The target is a tetratricopeptide repeat protein from Desulfovibrio.

Target sequence: MSEPRTPCPGRCRTLRLVGSLCRGGMRLFDNDESVLAERMQRQALVLVAELGGMPVLEAKIRNNLGVILTCSGRLDEAEAELGRALELIRARIGDGNRVHQIVRMNLRTTLNRQLDRQMGPILAAAV

Starting nanobody (both chains numbered sequentially, with no antibody scheme): QVQLQESGGGLVQPGGSLRLSCAASGTILSSNRPGWYRQAPGKERELVASILPSGITIYAESVEGRFTISRDNVKNTLYLQMNSLKPEDTAMYYCRDRNSNSWGQGTQVTVSS

Predicted complex (target, then binder):
């Protein structure tokens, strides 16, 4: 019978920080700062876990991380992140939505890159 | 040694169906990342369908809704059910397990009237 004791100013601040890390990290990625971009996505994941789990937000962050990893040629790691993102989205909101379609497209790209073993720009959509 | 053997290909009319099989030995498909790939004449090999360790299936956009990947853990066999076949599905189809980096020899699928 425990109620939240605060109006959640800390939770709201943390959620805004997650958003800033996600968007800021992808801007850095767009400017070839992939190492920093990855670190920002991973920090966003830590914060989401501390908030008690937010599956769709987690999936969006893992999608961004997967895109960064694919472009960096870390294809097995990218597949793991994108696969986890798809699992989370499907479990919460199904597979007939735009977020699932984008993550599926990005995973397909990663799998094709594994097939080709070639380095190149990845034209993938962040969610 | 890991061996993958495809079967089930053939000649079929547009709109028809085929079921491809890939029998595996020397590896356990249920623990791995198996998939189907295809190569049409004059084109690069492309992913058709894959099944992730979680059981999530991924399909090429051109076959989504028409093809279904599955596996039989007792027989250690990967399947591709291909429905509503089109001439553009004509290709050599390959089974691959990405964990073992093994390919099968391929089975030809030809869709023509």
């Amino acid at each position: 019978m425990s109620e939240p004791r605060t109006p959640c100013p800390g939770r709201c601040r943390t959620l805004r920080l997650v958003g800033s890390l996600c968007r800021g990290g992808m801007r850095l990625f767009d400017n070839d700062e992939s190492v920093l971009a990855e670190r920002m996505q991973r920090q966003a994941l830590v914060l989401v876990a501390e908030l008690g789990g937010m599956p769709v937000l987690e999936a969006k962050i893992r999608n961004n991380l997967g895109v960064i990893l694919t472009c960096s040629g870390r294809l097995d790691e990218a597949e793991a992140e994108l696969g986890r993102a798809l699992e989370l989205i499907r479990a919460r909101i199904g597979d007939g939505n735009r977020v699932h379609q984008i993550v599926r497209m990005n995973l397909r790209t990663t799998l094709n890159r594994q097939l080709d073993r070639q380095m190149g720009p990845i034209l993938a959509a962040a969610v | 040694q890991v061996q993958l053997q495809e079967s089930g290909g053939g000649l079929v009319q547009p709109g028809g169906s085929l079921r491809l099989s890939c029998a595996a030995s020397g590896t356990i498909l249920s623990s791995n990342r198996p998939g189907w790939y295809r190569q049409a004449p004059g084109k690069e090999r492309e992913l058709v369908a894959s099944i992730l360790p979680s059981g999530i299936t991924i399909y090429a956009e051109s076959v989504e809704g028409r093809f279904t990947i599955s596996r039989d853990n007792v027989k250690n066999t990967l399947y591709l059910q291909m429905n509503s076949l089109k001439p553009e599905d004509t290709a050599m189809y390959y089974c691959r397990d990405r964990n073992s980096n093994s390919w099968g020899q391929g089975t030809q699928v030809t869709v023509s009237s």

All the structures and binding effects below came from computer prediction, not from laboratory measurement.

In the first trial, the binder bearing I58F was predicted to stick far worse than the starting design. Its CDR2 residue I58 had packed against target R104, L107 and L111, and with phenylalanine there, no reliable complex emerged. The ring may have been hard to accommodate in this version of the loop.

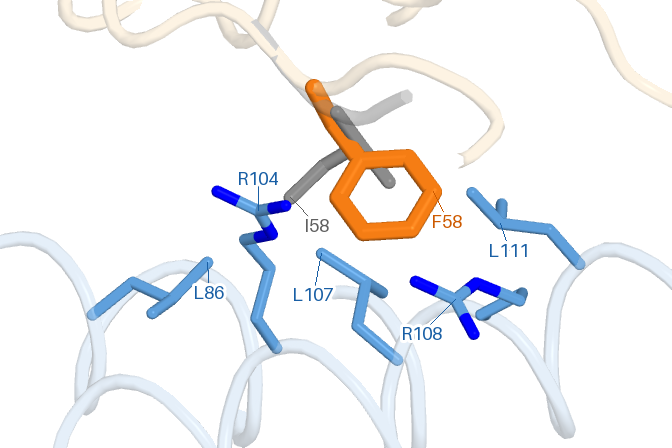
I58F near target R104, L107 and L111, with the old side chain gray, the new one orange and target residues blue. Here and below, any dashes link polar atoms that lie close in one sampled model; the text goes by what most predictions agree on, which may be fewer bonds.

After S50K and I58L, the binder showed a large predicted loss in affinity relative to the starting design, still the current lead. S50, in CDR2, had only grazed target L111. Placing a charge beside that leucine or reshaping the side chain at 58 could each have hurt, but the binder's placement was too uncertain to tell.

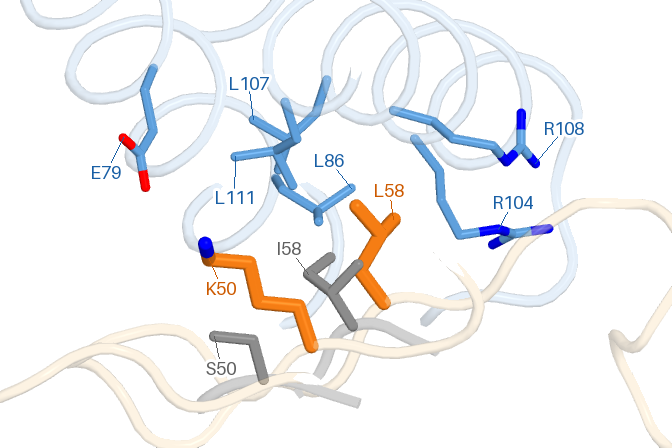
S50K and I58L near target L107 and L111.

The Y59R and R98K variant probably bound far worse, going by the prediction. Y59 in CDR2 had made a backbone hydrogen bond to target R108, while R98 in CDR3 had formed a salt bridge with target E79 and a hydrogen bond to Q114. No convincing pose remained. An arginine at 59 might have been repelled by the target's R108.

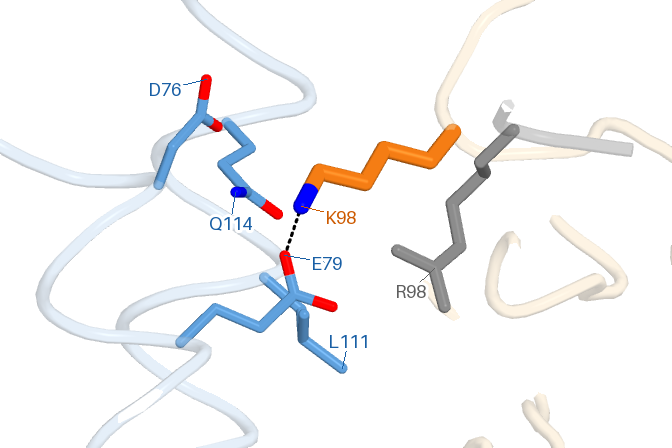
R98K near target D76, E79 and Q114.

Once Y59T and R98Q were in the sequence, predicted affinity was about unchanged. T59 kept the backbone bond to target R108, while Q98 lost the salt bridge and only brushed target Q114 and Q118. Binder R33 picked up target L111 and Q114, and binder W103 reached M119, perhaps compensating. The current lead stayed.

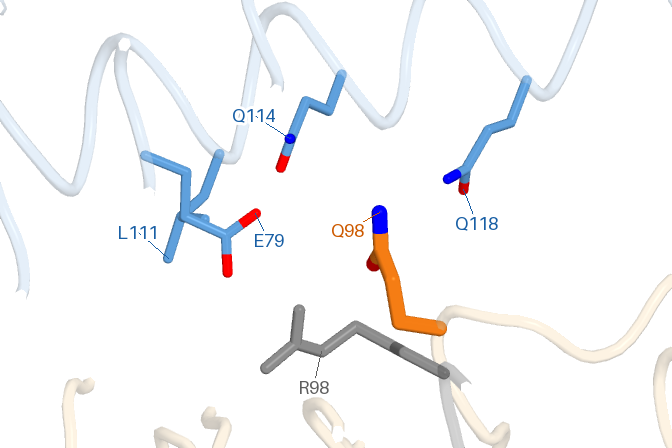
R98Q near target E79, Q114 and Q118.

For the I56K and R98K variant, the modelled strength of binding shrank sharply, and no dependable complex was found. I56 in CDR2 had packed against target L86 and E87. Lysine might seem a match for the glutamate, but could be a poor neighbour for the leucine.

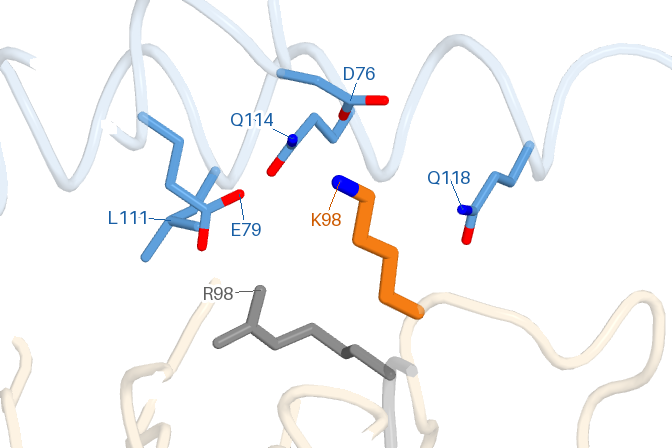
R98K near target D76, E79, Q114 and Q118.

The binder bearing R33I and S54A was predicted to stick far worse than the current lead. R33 in CDR1 had formed a salt bridge with target E79, whereas S54 in CDR2 had hardly reached E87. Losing the charge pair seemed the likelier cause, though there was no trustworthy pose to check.

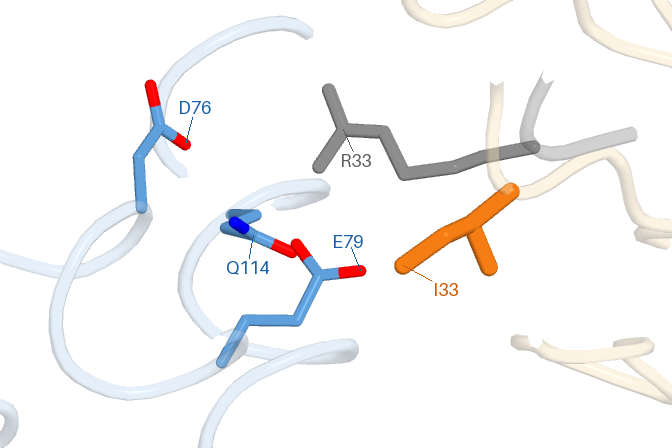
R33I near target D76, E79 and Q114.

After I56V and R98K, the binder showed a predicted gain in affinity and became the current lead. V56 still packed on target L86 and E87. K98 formed salt bridges with target D76 as well as E79, plus a backbone hydrogen bond to Q118, and binder R33 bonded to Q114. This variant differed from the I56K one only at 56, so the predictions clearly preferred valine to lysine there. Neither mutation was tested alone.

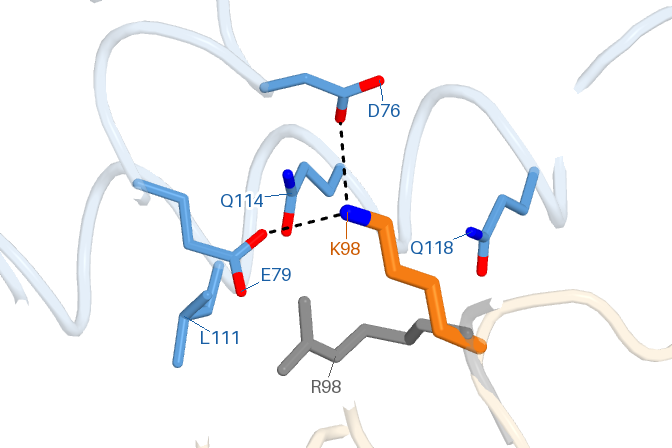
R98K near target D76, E79 and Q118.

The S54N and I58F variant was predicted to bind far worse than the current lead. S54 had made only glancing contact with target E87, and I58 had rested on target R104, L107, R108 and L111. The pose became unreliable, as with I58F alone, which cast suspicion on the ring.

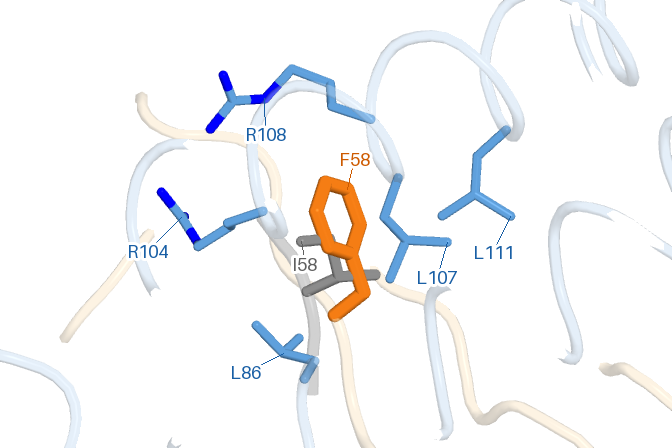
I58F near target R104, L107, R108 and L111.

Once L52M and K98H were in the sequence, computed affinity was much lower, with no settled binding mode. L52 in CDR2 had packed on target L107, and methionine is longer and more flexible. Histidine, being mostly neutral, would be a weak substitute for lysine beside target D76 and E79. Either mutation could have contributed.

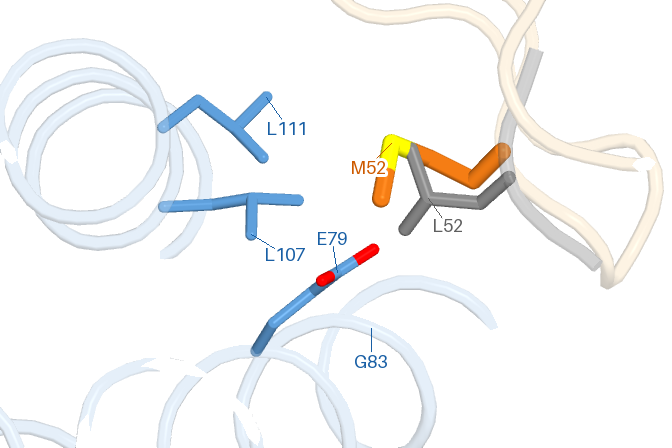
L52M near target E79, L107 and L111.

For the S30I and S54N variant, the predicted strength of binding grew, and both mutations entered the current lead. Position 30 in CDR1 had no consistent target contact before or after. N54 traded serine's slight touch on target E87 for a hydrogen bond to the backbone of G83, and binder L52 added packing on E79. Glycine leaves a helix backbone accessible, which plausibly suited the amide, though S30I may also have mattered.

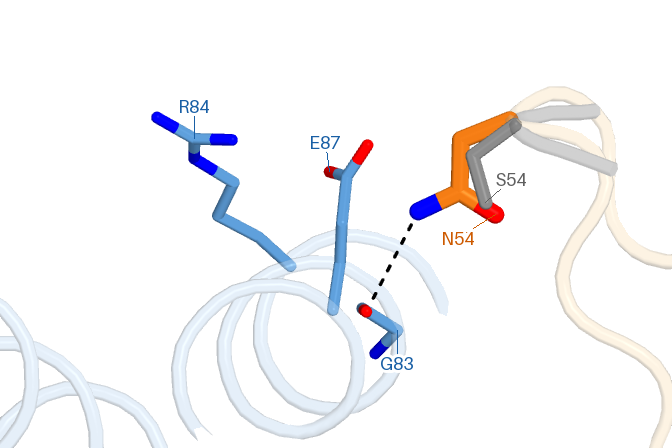
S54N near target G83, R84 and E87.

The binder bearing R33K and N54I was predicted to stick far worse than the current lead. K33 kept arginine's contacts with target E79 and Q114 but not L111, which binder L52 now touched. I54 packed on target G83, but its side chain could not hydrogen bond. Binder V56 also lost target L86, and K98 lost its bridge to E79. Keeping the charge at 33 was evidently not enough in this pair.

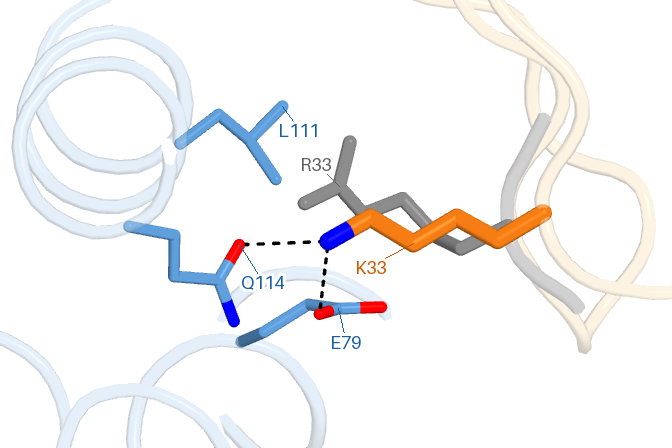
R33K near target E79, L111 and Q114.

After I58F alone, the binder showed a large predicted loss relative to the current lead. Isoleucine's packing on target R104, L107, R108 and L111 again gave way to an uncertain pose, so the mutations adopted so far had not made the ring acceptable.

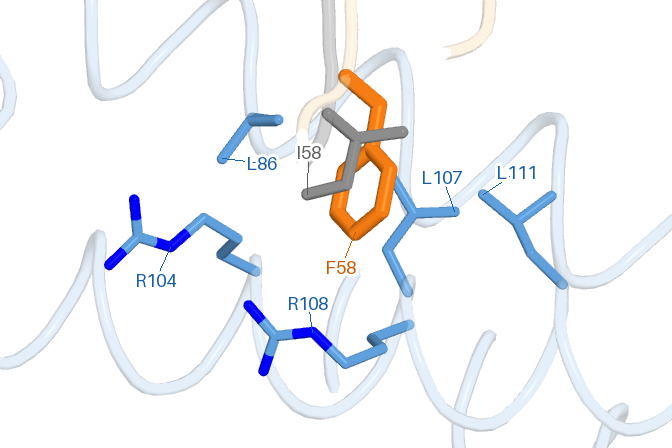
I58F near target L86, R104, L107 and L111.

The L52I and I58Y variant probably bound far worse, according to the prediction. L52 had packed on target E79 and L107, next to the patch covered by I58. No credible complex formed, perhaps because the loop could not fit altered branching at 52 together with a large ring at 58.

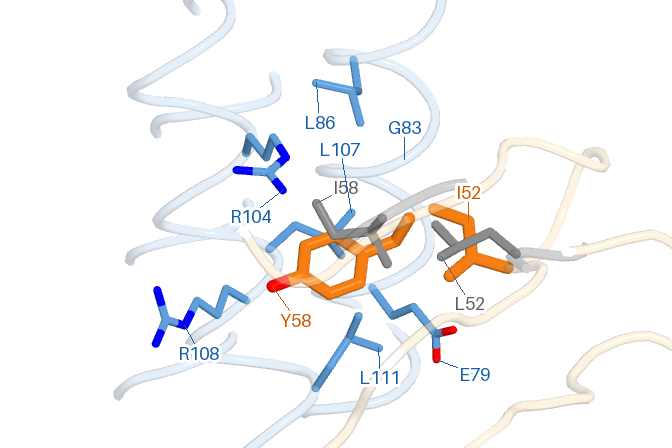
L52I and I58Y near target E79, R104, L107 and L111.

Once P53G and I58F were in the sequence, predicted affinity was higher, and this became the current lead. G53 in CDR2 merely skimmed target E79, as proline had, and F58 covered the same target residues as isoleucine. Binder T57 and Y59 gained backbone hydrogen bonds to target R90 and R104, respectively. Binder R33 added a salt bridge to target D76 while giving up its packing on E79 and L111 and its bond to Q114.

Since I58F alone had just failed in the same background, P53G made the difference for the ring. My inference is that swapping rigid proline for flexible glycine let CDR2 adjust around it. P53G was never tried by itself.

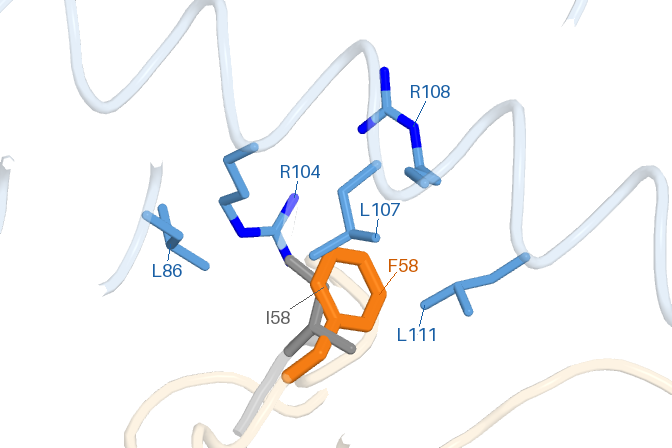
I58F near target R104, L107, R108 and L111.

For the R33N and T57Y variant, the modelled strength of binding fell steeply. N33 hydrogen bonded to target E79 and Q114 in place of arginine's salt bridges to D76 and E79. Y57 lost threonine's backbone bond to target R90 and made little contact. The binder shifted, breaking its N54 bond to target G83 and its K98 bond to Q114, and bringing its E64 near the like-charged target D95. New contacts elsewhere did not appear to compensate.

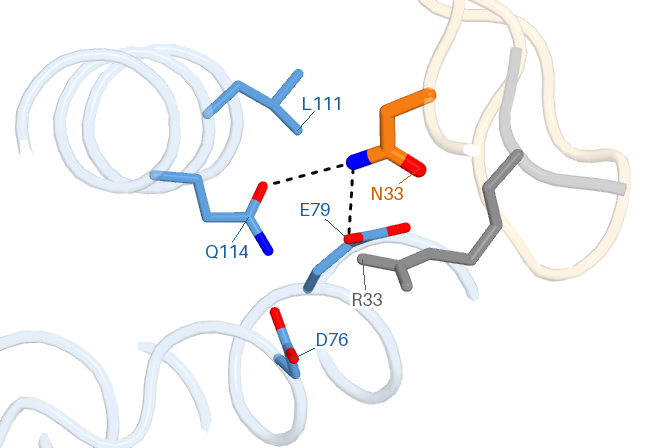
R33N near target D76, E79 and Q114.

The binder bearing T57L and F58V was predicted to stick far worse than the current lead, and could not be placed with confidence. Valine would cover much less of the target's R104 to L111 patch than phenylalanine had. Leucine may also have disturbed the loop where T57 had bonded to target R90.

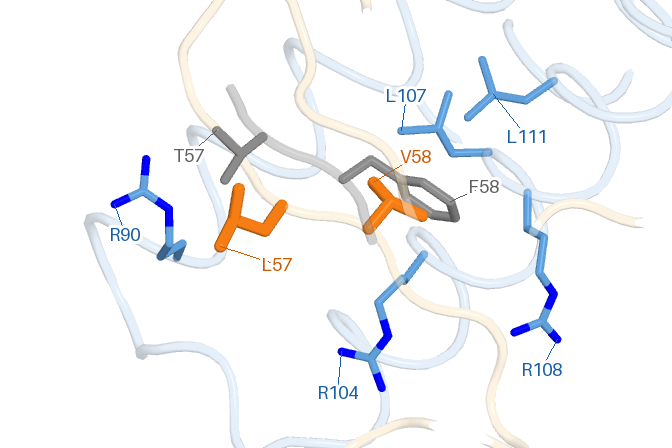
T57L and F58V near target R90, R104, L107 and L111.

After R33S and T57S, the binder showed a large predicted loss in affinity. S57 preserved the backbone bond to target R90, but S33 offered only a hydrogen bond to E79. The binder again moved, its K98 losing target Q114 and its E64 approaching D95. The similar shift with R33N suggested that the charge at 33 helped hold the pose.

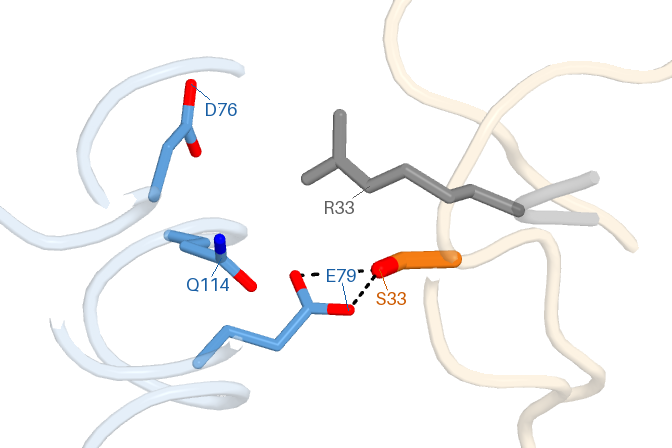
R33S near target D76, E79 and Q114.

The T57N variant was predicted to bind far worse, and yielded no believable pose. T57 had bonded to target R90 through its backbone, so the contacts did not explain this. Threonine's branched side chain may have supported the local conformation.

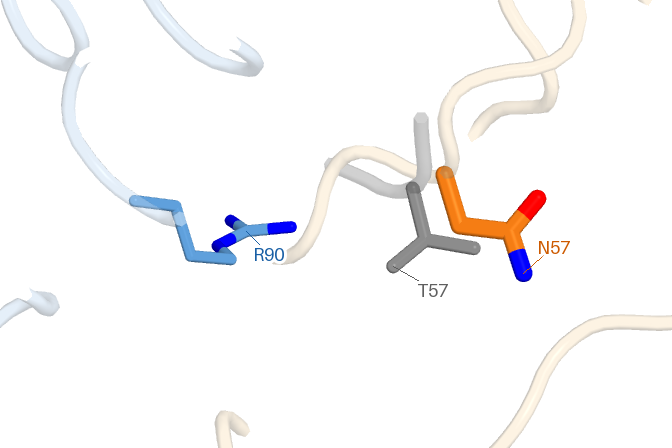
T57N near target R90.

Once P34V was in the sequence, predicted affinity was higher, and the mutation was kept. Neither residue at this CDR1 position made lasting contact with the target, and the only addition was a like-charge approach of binder E44 to target D116. The contacts did not account for the gain, although removing a proline next to R33 might have relaxed the loop.

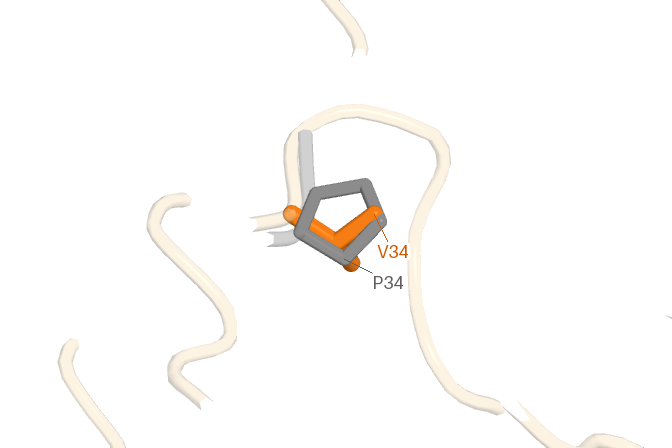
P34V, with no target residue close enough to be drawn.

That variant was the overall best, carrying S30I, P34V, P53G, S54N, I56V, I58F and R98K. It was predicted to bind far better than the starting design, with a confidently modelled interface.

Final sequence: QVQLQESGGGLVQPGGSLRLSCAASGTILISNRVGWYRQAPGKERELVASILGNGVTFYAESVEGRFTISRDNVKNTLYLQMNSLKPEDTAMYYCRDKNSNSWGQGTQVTVSS

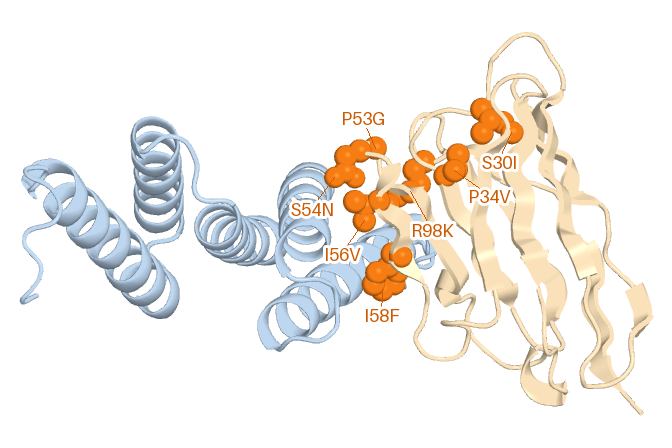
The final complex, with the target pale blue, the binder pale orange and side chains that differ from the start as orange spheres.

Overall, the predictions favored positive charge facing target D76 and E79, supplied by binder R33 and K98, although glutamine at 98 was tolerated alongside Y59T. They favored hydrophobic cover along the target's helices: binder L52 and F58 on L107, L47 and F58 on L111, Y37 and W103 on L115, and a compact V56 on L86. Around these sat polar contacts, with binder N54 at target G83 and E87, the T57 and Y59 backbones at R90 and R104, and binder E61 paired with R108.

The predictions disfavored variants that replaced binder R33 or T57, or put lysine at 56, though most of these carried a second mutation. They accepted a ring at 58 only with glycine at 53, and preferred valine to proline at 34, so residues with little or no target contact deserved attention too.